# Side-chain requirements for a nanobody against a ParD-like antitoxin

A helical surface that mixes nonpolar side chains with charged ones poses a double problem: a binder must cover the hydrocarbon closely without cutting polar groups off from water and leaving them unpaired. The target here, a ParD-like antitoxin of a type II toxin-antitoxin system from Gammaproteobacteria, presents such a surface.

Target sequence: MASKPLRLDEELVDAASLVGKVKKRSAAKQIEYWAALGKNAKENPDLPIHFIEDVMEAEEERKQGLTSEYRFG

Starting nanobody (VHH) sequence: EVQLLESGGGLVQPGGSLRLSCAASGFTVSDFFMYWVRQAPGKGPEWVSTIRPISGSTYYADSVKGRFTISRDNSKNTLYLQMNSLRAEDTAVYYCAKLSFSGPYSLGIYRGQGTLVTVSS

Structure prediction before any mutation:
Amino acid sequence: MASKPLRLDEELVDAASLVGKVKKRSAAKQIEYWAALGKNAKENPDLPIHFIEDVMEAEEERKQGLTSEYRFG
Amino acid sequence: EVQLLESGGGLVQPGGSLRLSCAASGFTVSDFFMYWVRQAPGKGPEWVSTIRPISGSTYYADSVKGRFTISRDNSKNTLYLQMNSLRAEDTAVYYCAKLSFSGPYSLGIYRGQGTLVTVSS
Repeated sequence: MASKPLRLDEELVDAASLVGKVKKRSAAKQIEYWAALGKNAKENPDLPIHFIEDVMEAEEERKQGLTSEYRFG
Repeated sequence: EVQLLESGGGLVQPGGSLRLSCAASGFTVSDFFMYWVRQAPGKGPEWVSTIRPISGSTYYADSVKGRFTISRDNSKNTLYLQMNSLRAEDTAVYYCAKLSFSGPYSLGIYRGQGTLVTVSS
């Protein structure tokens, strides 16, 4: 996948690294998760955050071939 | 092309029941997260219930759990909300919605025009 280098606040990277160990994500992947969740929540304020998390998890499972029939419009 | 048409709303007394329907076209209902959201007069939208694609696992807001049931009929491409033991606080316009997600950062929602449910004695 394409990526770009970005300088980020050390405290954010450290927090993401700690949480990422529990969630089996790199610090970079954890930051991307939080960013996606925040953006999706901000853009869809009527949806509970746990529902948005479930949808994001289901999409990740689809991409990895664990659930082949889930579609986005 | 995507269309969602809600129906089944109306006036009902407390303790009564209604079944809402959402006829979908332009997509297959079982392939997407589908949900109901409601908006009471003067209030913001409130998520009510969700059904997962494929498996059909269901989820409910605490305020409706045990009283409302989401379901779908894949042969009719239709989503339902069975509402039992209705209360005055259930009064709202109910919207059926399809989740659209074109990438990890682009989550969107398609909603119908809604159907009004009024619970009043």

None of these binders has been made or assayed, and all structures and binding effects are predictions. Residues are numbered sequentially along each chain, not by an antibody scheme.

The starting nanobody meets the target with its three complementarity-determining regions (CDRs) and part of its framework. Each design adds a binder mutation to the running best, initially the starting sequence, and is compared with it.

## F32W

Enlarging F32 in CDR1 to tryptophan leaves predicted affinity about the same. Neither ring makes a lasting contact with the target, so the added aromatic surface apparently goes unused. Binder L107 loses its packing against target I52 at no evident cost, and the starting sequence remains the running best.

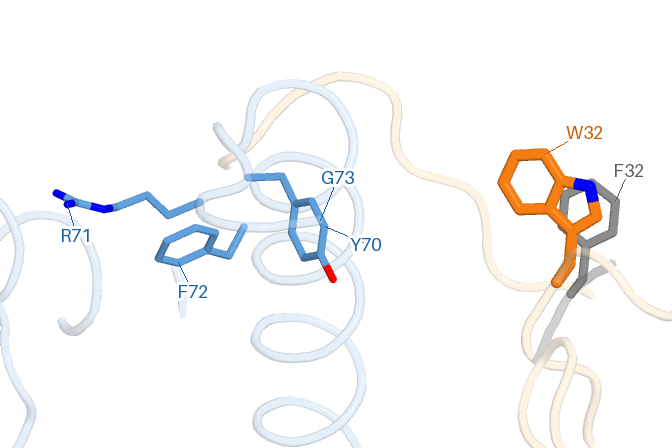
F32W near target Y70, R71, F72 and G73, with the old side chain gray, the new one orange and target residues blue. Dashes in these pictures mark polar contacts in a single prediction; only those that persist from model to model count as bonds in the text.

## Y105F

By the model, Y105F in CDR3 is about as likely to bind as the running best and is not kept. Tyrosine lies against target A36 and K39, with a backbone hydrogen bond to K39, whereas phenylalanine rests on E32 and A36. One set of contacts may compensate for the other.

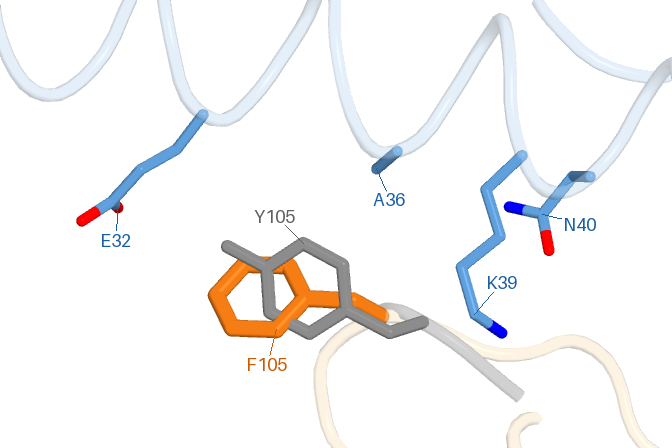
Y105F beside target E32, A36, K39 and N40.

## L107I

The CDR3 mutation L107I makes little difference to predicted affinity, so leucine stays. Both isomers touch target N40 and I52 and form a backbone hydrogen bond to N40, suggesting that either branching pattern fits here.

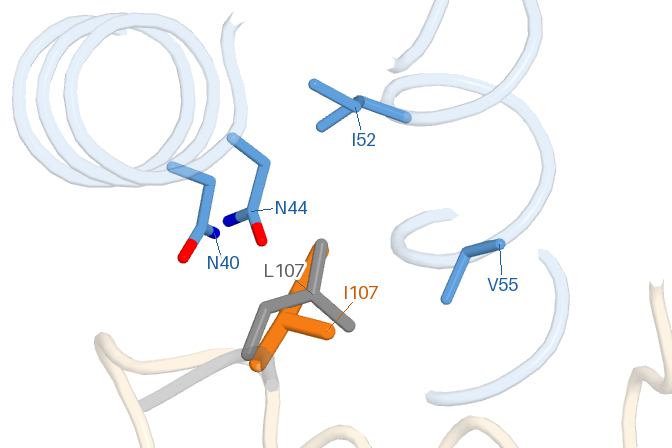
L107I with target N40, N44, I52 and V55.

## F32N

With F32N, predicted affinity is essentially unchanged, and the running best stands. The small amide, like the ring it replaces, has no stable partner, although binder R52 gains a salt bridge to target D54. Tolerance of both tryptophan and asparagine suggests that position 32 contributes little.

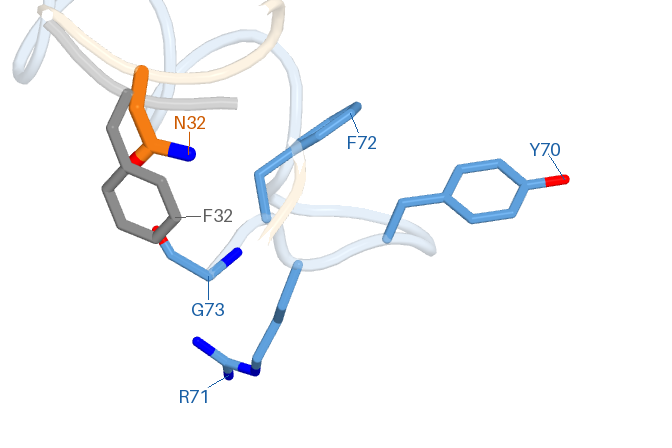
F32N near target Y70, R71, F72 and G73.

## T50I

T50I in CDR2 leaves the modelled likelihood of binding about level and is not carried forward. Threonine touches target F51, but isoleucine holds no consistent contact, and binder L107 also parts from target I52. The threonine contact therefore seems dispensable.

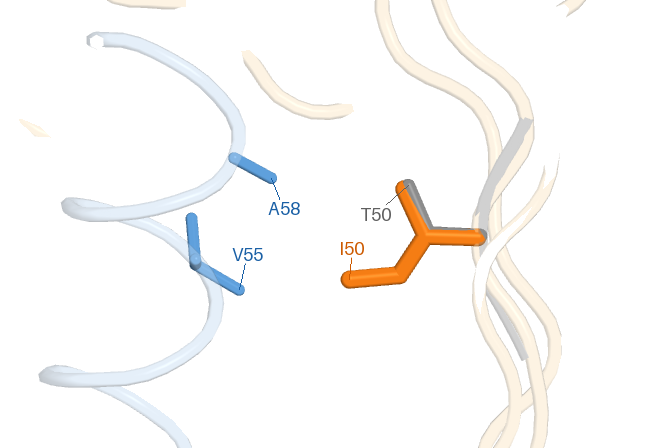
T50I with target V55 and A58, the old binder superimposed on the new pose.

## F101V

Predicted affinity is higher with F101V in CDR3, and this design becomes the running best. Phenylalanine lies against target M56 and E59, while valine retains only E59. Elsewhere, binder F33 gains contact with target D54, binder R52 moves its salt bridge from target E61 to D54, and binder L107 loses its backbone hydrogen bond to target N40. The smaller side chain may let the nanobody settle more favorably against the helix.

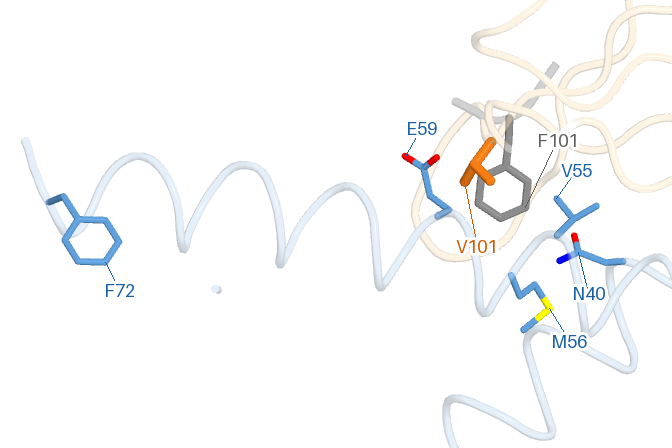
F101V among target N40, V55, M56, E59 and F72.

## S106R

Adding S106R in CDR3 makes the nanobody more likely to bind, by the model, and the running best becomes F101V/S106R. Serine only grazes target K39 and N40. Arginine forms a backbone hydrogen bond to N40, and binder Y59 gains a hydrogen bond to target D54. No new salt bridge appears, so the benefit may reflect loop positioning more than charge pairing.

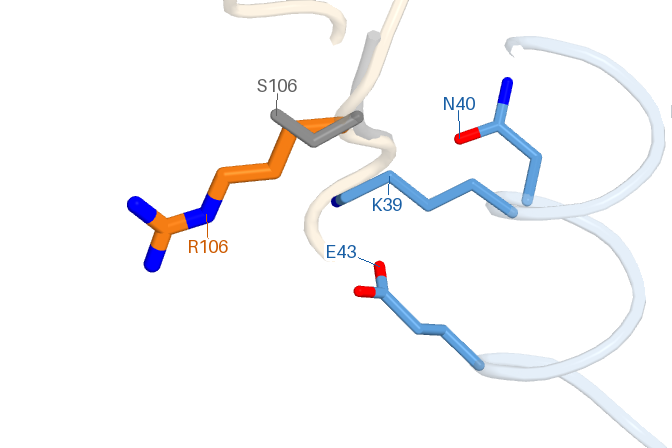
S106R beside target K39, N40 and E43.

## F33Y

F33Y in CDR1 lowers predicted affinity and is set aside. Phenylalanine covers target F51, D54, V55 and A58. Tyrosine hydrogen-bonds to D54 but packs against only F51 and V55, and binder Y59 loses its own bond to D54. The new hydrogen bond probably does not repay the lost contacts and the cost of taking a hydroxyl out of water.

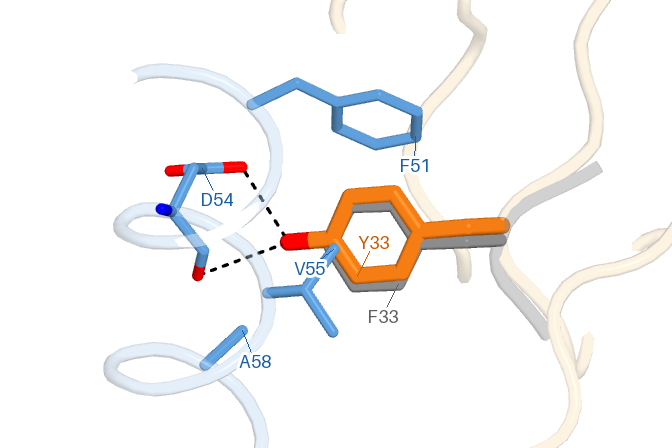
F33Y with target F51, D54, V55 and A58.

## F33A

Predicted affinity is far lower with F33A, so phenylalanine stays. Where the ring spans four target residues, the methyl group scarcely reaches A58, and the pose shifts. Binder Y59 loses its bond to target D54 and binder Y105 its packing against target K39, although binder L107 regains its backbone bond to target N40. The ring appears to help seat the whole nanobody.

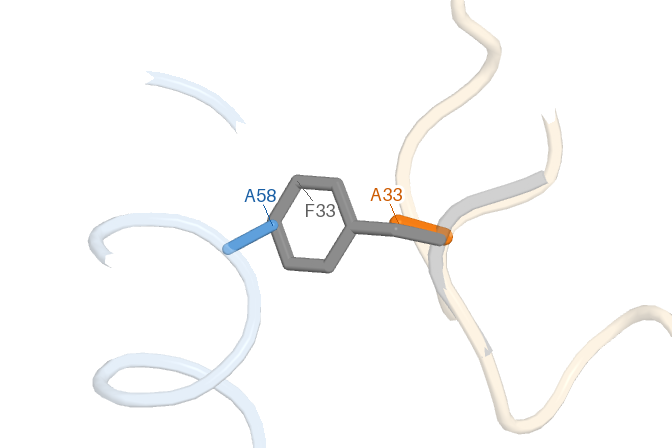
F33A with target A58, the old binder superimposed on the new pose.

## R52N

The design carrying R52N in CDR2 is less likely to bind, by the model, and is dropped. Arginine forms a salt bridge with target D54, whereas the shorter, neutral asparagine finds no lasting partner. The bond from binder Y59 to D54 also disappears. Reach and positive charge plausibly both matter beside this carboxylate.

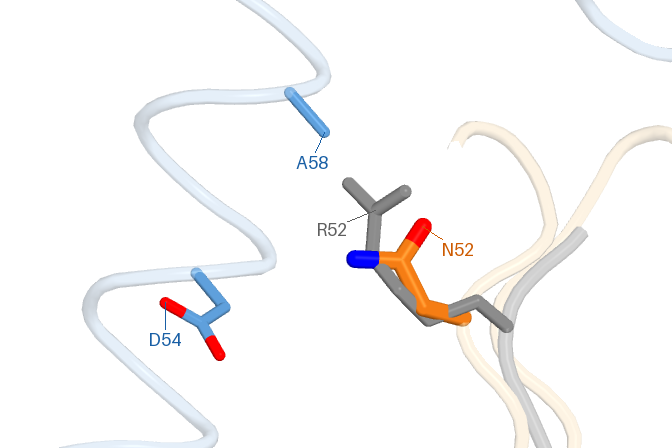
R52N near target D54 and A58.

## Y35F

Y35F in CDR1 gives much lower predicted affinity, and tyrosine is retained. Both rings contact target L47 and F51. Binder Y59 loses its bond to target D54, yet binder R52 gains a salt bridge to target E61, and binder L107 gains contacts with target N40 and V55. The hydroxyl seems important, but these contacts do not explain so large a loss.

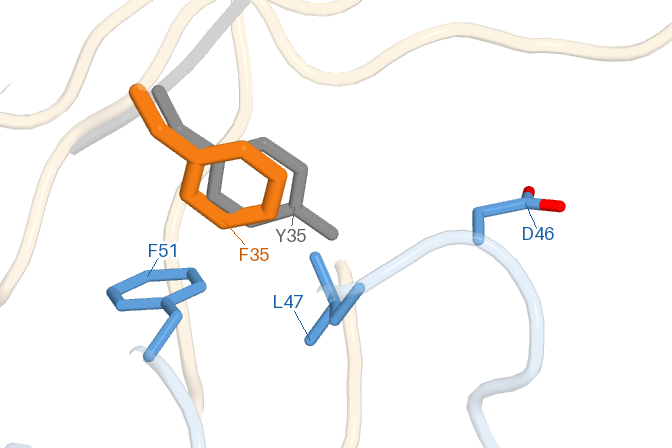
Y35F beside target D46, L47 and F51.

## L99K

With L99K in CDR3, the nanobody is far less likely to bind, by the model, and the running best stands. Leucine sits against target F51 and V55, while the lysine design yields no reliable pose. Burying a charge on this nonpolar patch is a plausible cause.

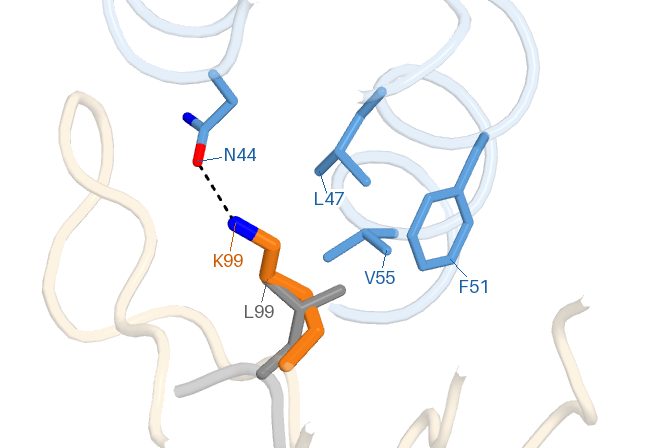
L99K with target N44, L47, F51 and V55.

## L99W

L99W lowers predicted affinity sharply and is also discarded. The model cannot place this nanobody with confidence, so nothing definite replaces leucine's contacts with target F51 and V55. Tryptophan is largely nonpolar but bulky, which suggests that the position restricts size as well as charge.

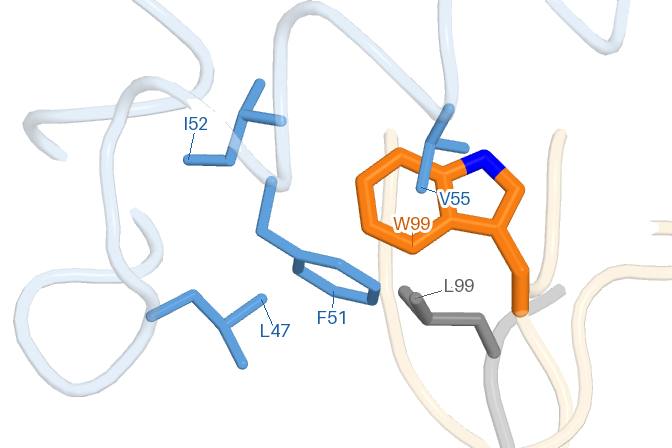
L99W with target L47, F51, I52 and V55.

## L99I

L99I raises predicted affinity, making L99I/F101V/S106R the running best. Isoleucine touches the same target residues as leucine, F51 and V55, so the contacts alone do not account for the gain. Unlike lysine and tryptophan, it preserves both the volume and the nonpolar character of leucine, and its branch nearer the backbone may fit more snugly.

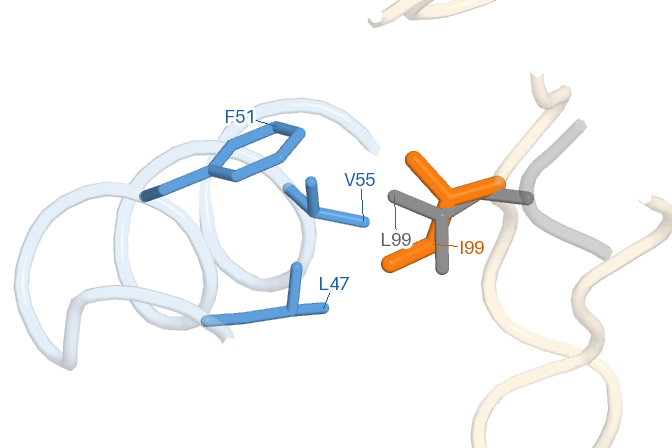
L99I with target L47, F51 and V55.

## F33W

Predicted affinity is lower for F33W, which is not kept. Tryptophan meets target F51, D54, V55 and A58 just as phenylalanine does. Binder P104 and R106 pick up backbone hydrogen bonds to target N40, but binder W47 and Y105 lose packing against target L47 and K39, respectively. The larger ring may be accommodated at the expense of fit elsewhere.

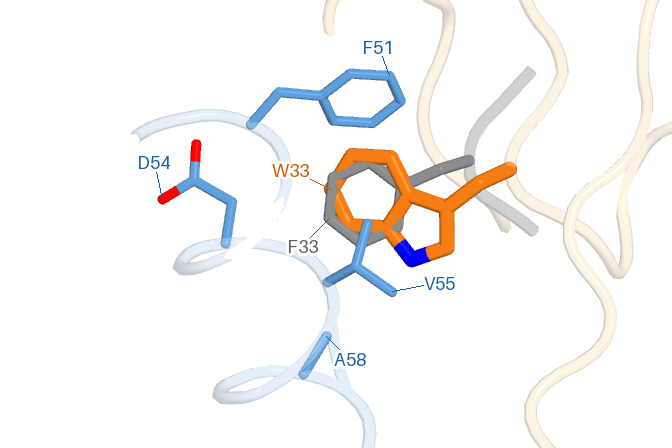
F33W beside target F51, D54, V55 and A58.

## T50K

By the model, T50K makes binding less likely, and threonine remains. Lysine keeps the contact with target F51 and adds a salt bridge to D54. Binder R52, P53 and V101 gain contacts with target E61, A58 and M56, respectively, while binder W47 loses target L47. These changes do not readily explain the decline. Since isoleucine is tolerated here, the cost may lie in partly burying a charge beside F51.

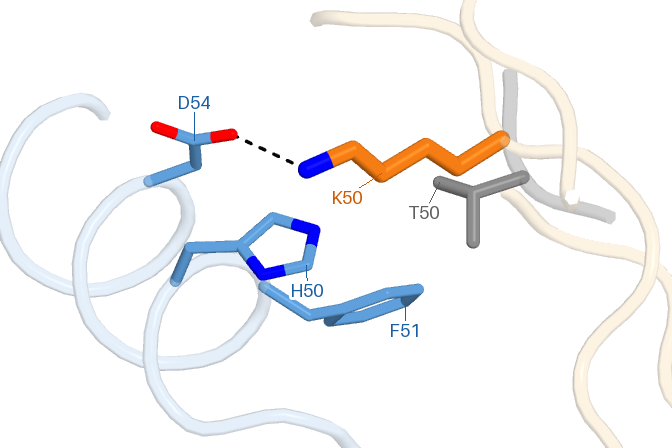
T50K near target H50, F51 and D54.

## V101A

Trimming V101 to alanine gives lower predicted affinity, so valine stays. In the current running best, valine touches target V55 and E59, whereas alanine reaches only E59. Taken with F101V, this points to a preference for intermediate size.

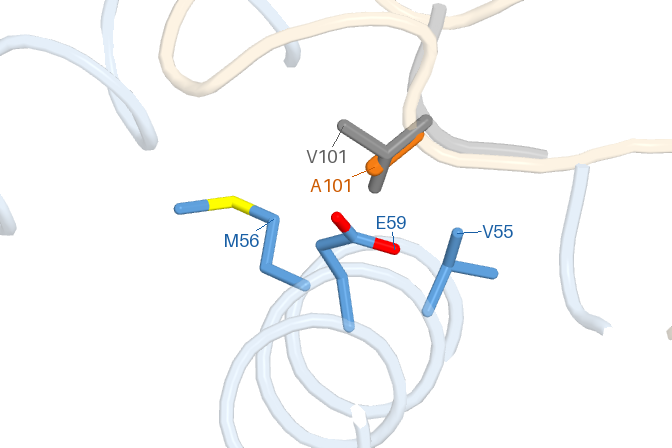
V101A with target V55, M56 and E59.

## L99I/F101V/S106R

The best design overall is L99I/F101V/S106R, with all three mutations in CDR3. Its predicted affinity is far higher than that of the starting nanobody, and its interface is modelled with moderate confidence.

Final sequence: EVQLLESGGGLVQPGGSLRLSCAASGFTVSDFFMYWVRQAPGKGPEWVSTIRPISGSTYYADSVKGRFTISRDNSKNTLYLQMNSLRAEDTAVYYCAKISVSGPYRLGIYRGQGTLVTVSS

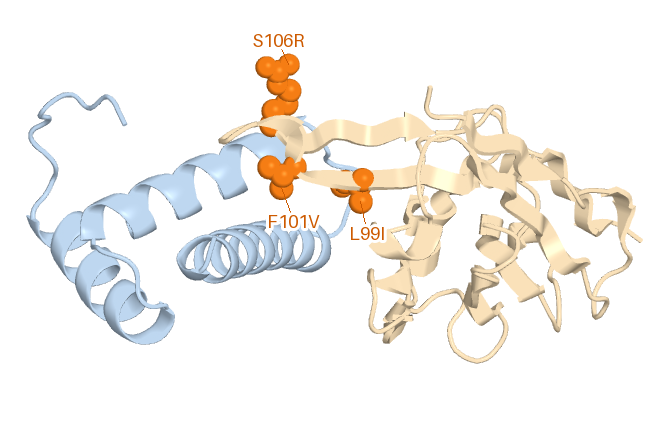
The whole final complex, with the target pale blue, the binder pale orange and the side chains changed by L99I/F101V/S106R as orange spheres.

The predictions favor a binder that closely covers the nonpolar patch around target F51 and V55. On the binder, this means phenylalanine at 33, tyrosine with its hydroxyl at 35, isoleucine at 99 and valine at 101. Framework W47 also lies on target L47, P48 and F51, although no mutation tests its importance.

Around that patch, the model prefers arginine at binder position 52, paired with target D54. It also prefers arginine to serine at 106, though the hydrogen bonds that accompany that mutation do not persist in the final model. Binder Y105 and L107 extend the interface to target A36, K39, N40 and I52 and accept conservative replacements, while position 32 tolerates very different side chains.

The predictions argue against lysine at binder positions 50 and 99, tryptophan at 33 and 99, tyrosine or alanine at 33, and either a ring or a lone methyl group at 101. At this site they favor well-matched size and shape, and an extra hydrogen bond or salt bridge does not by itself raise predicted affinity.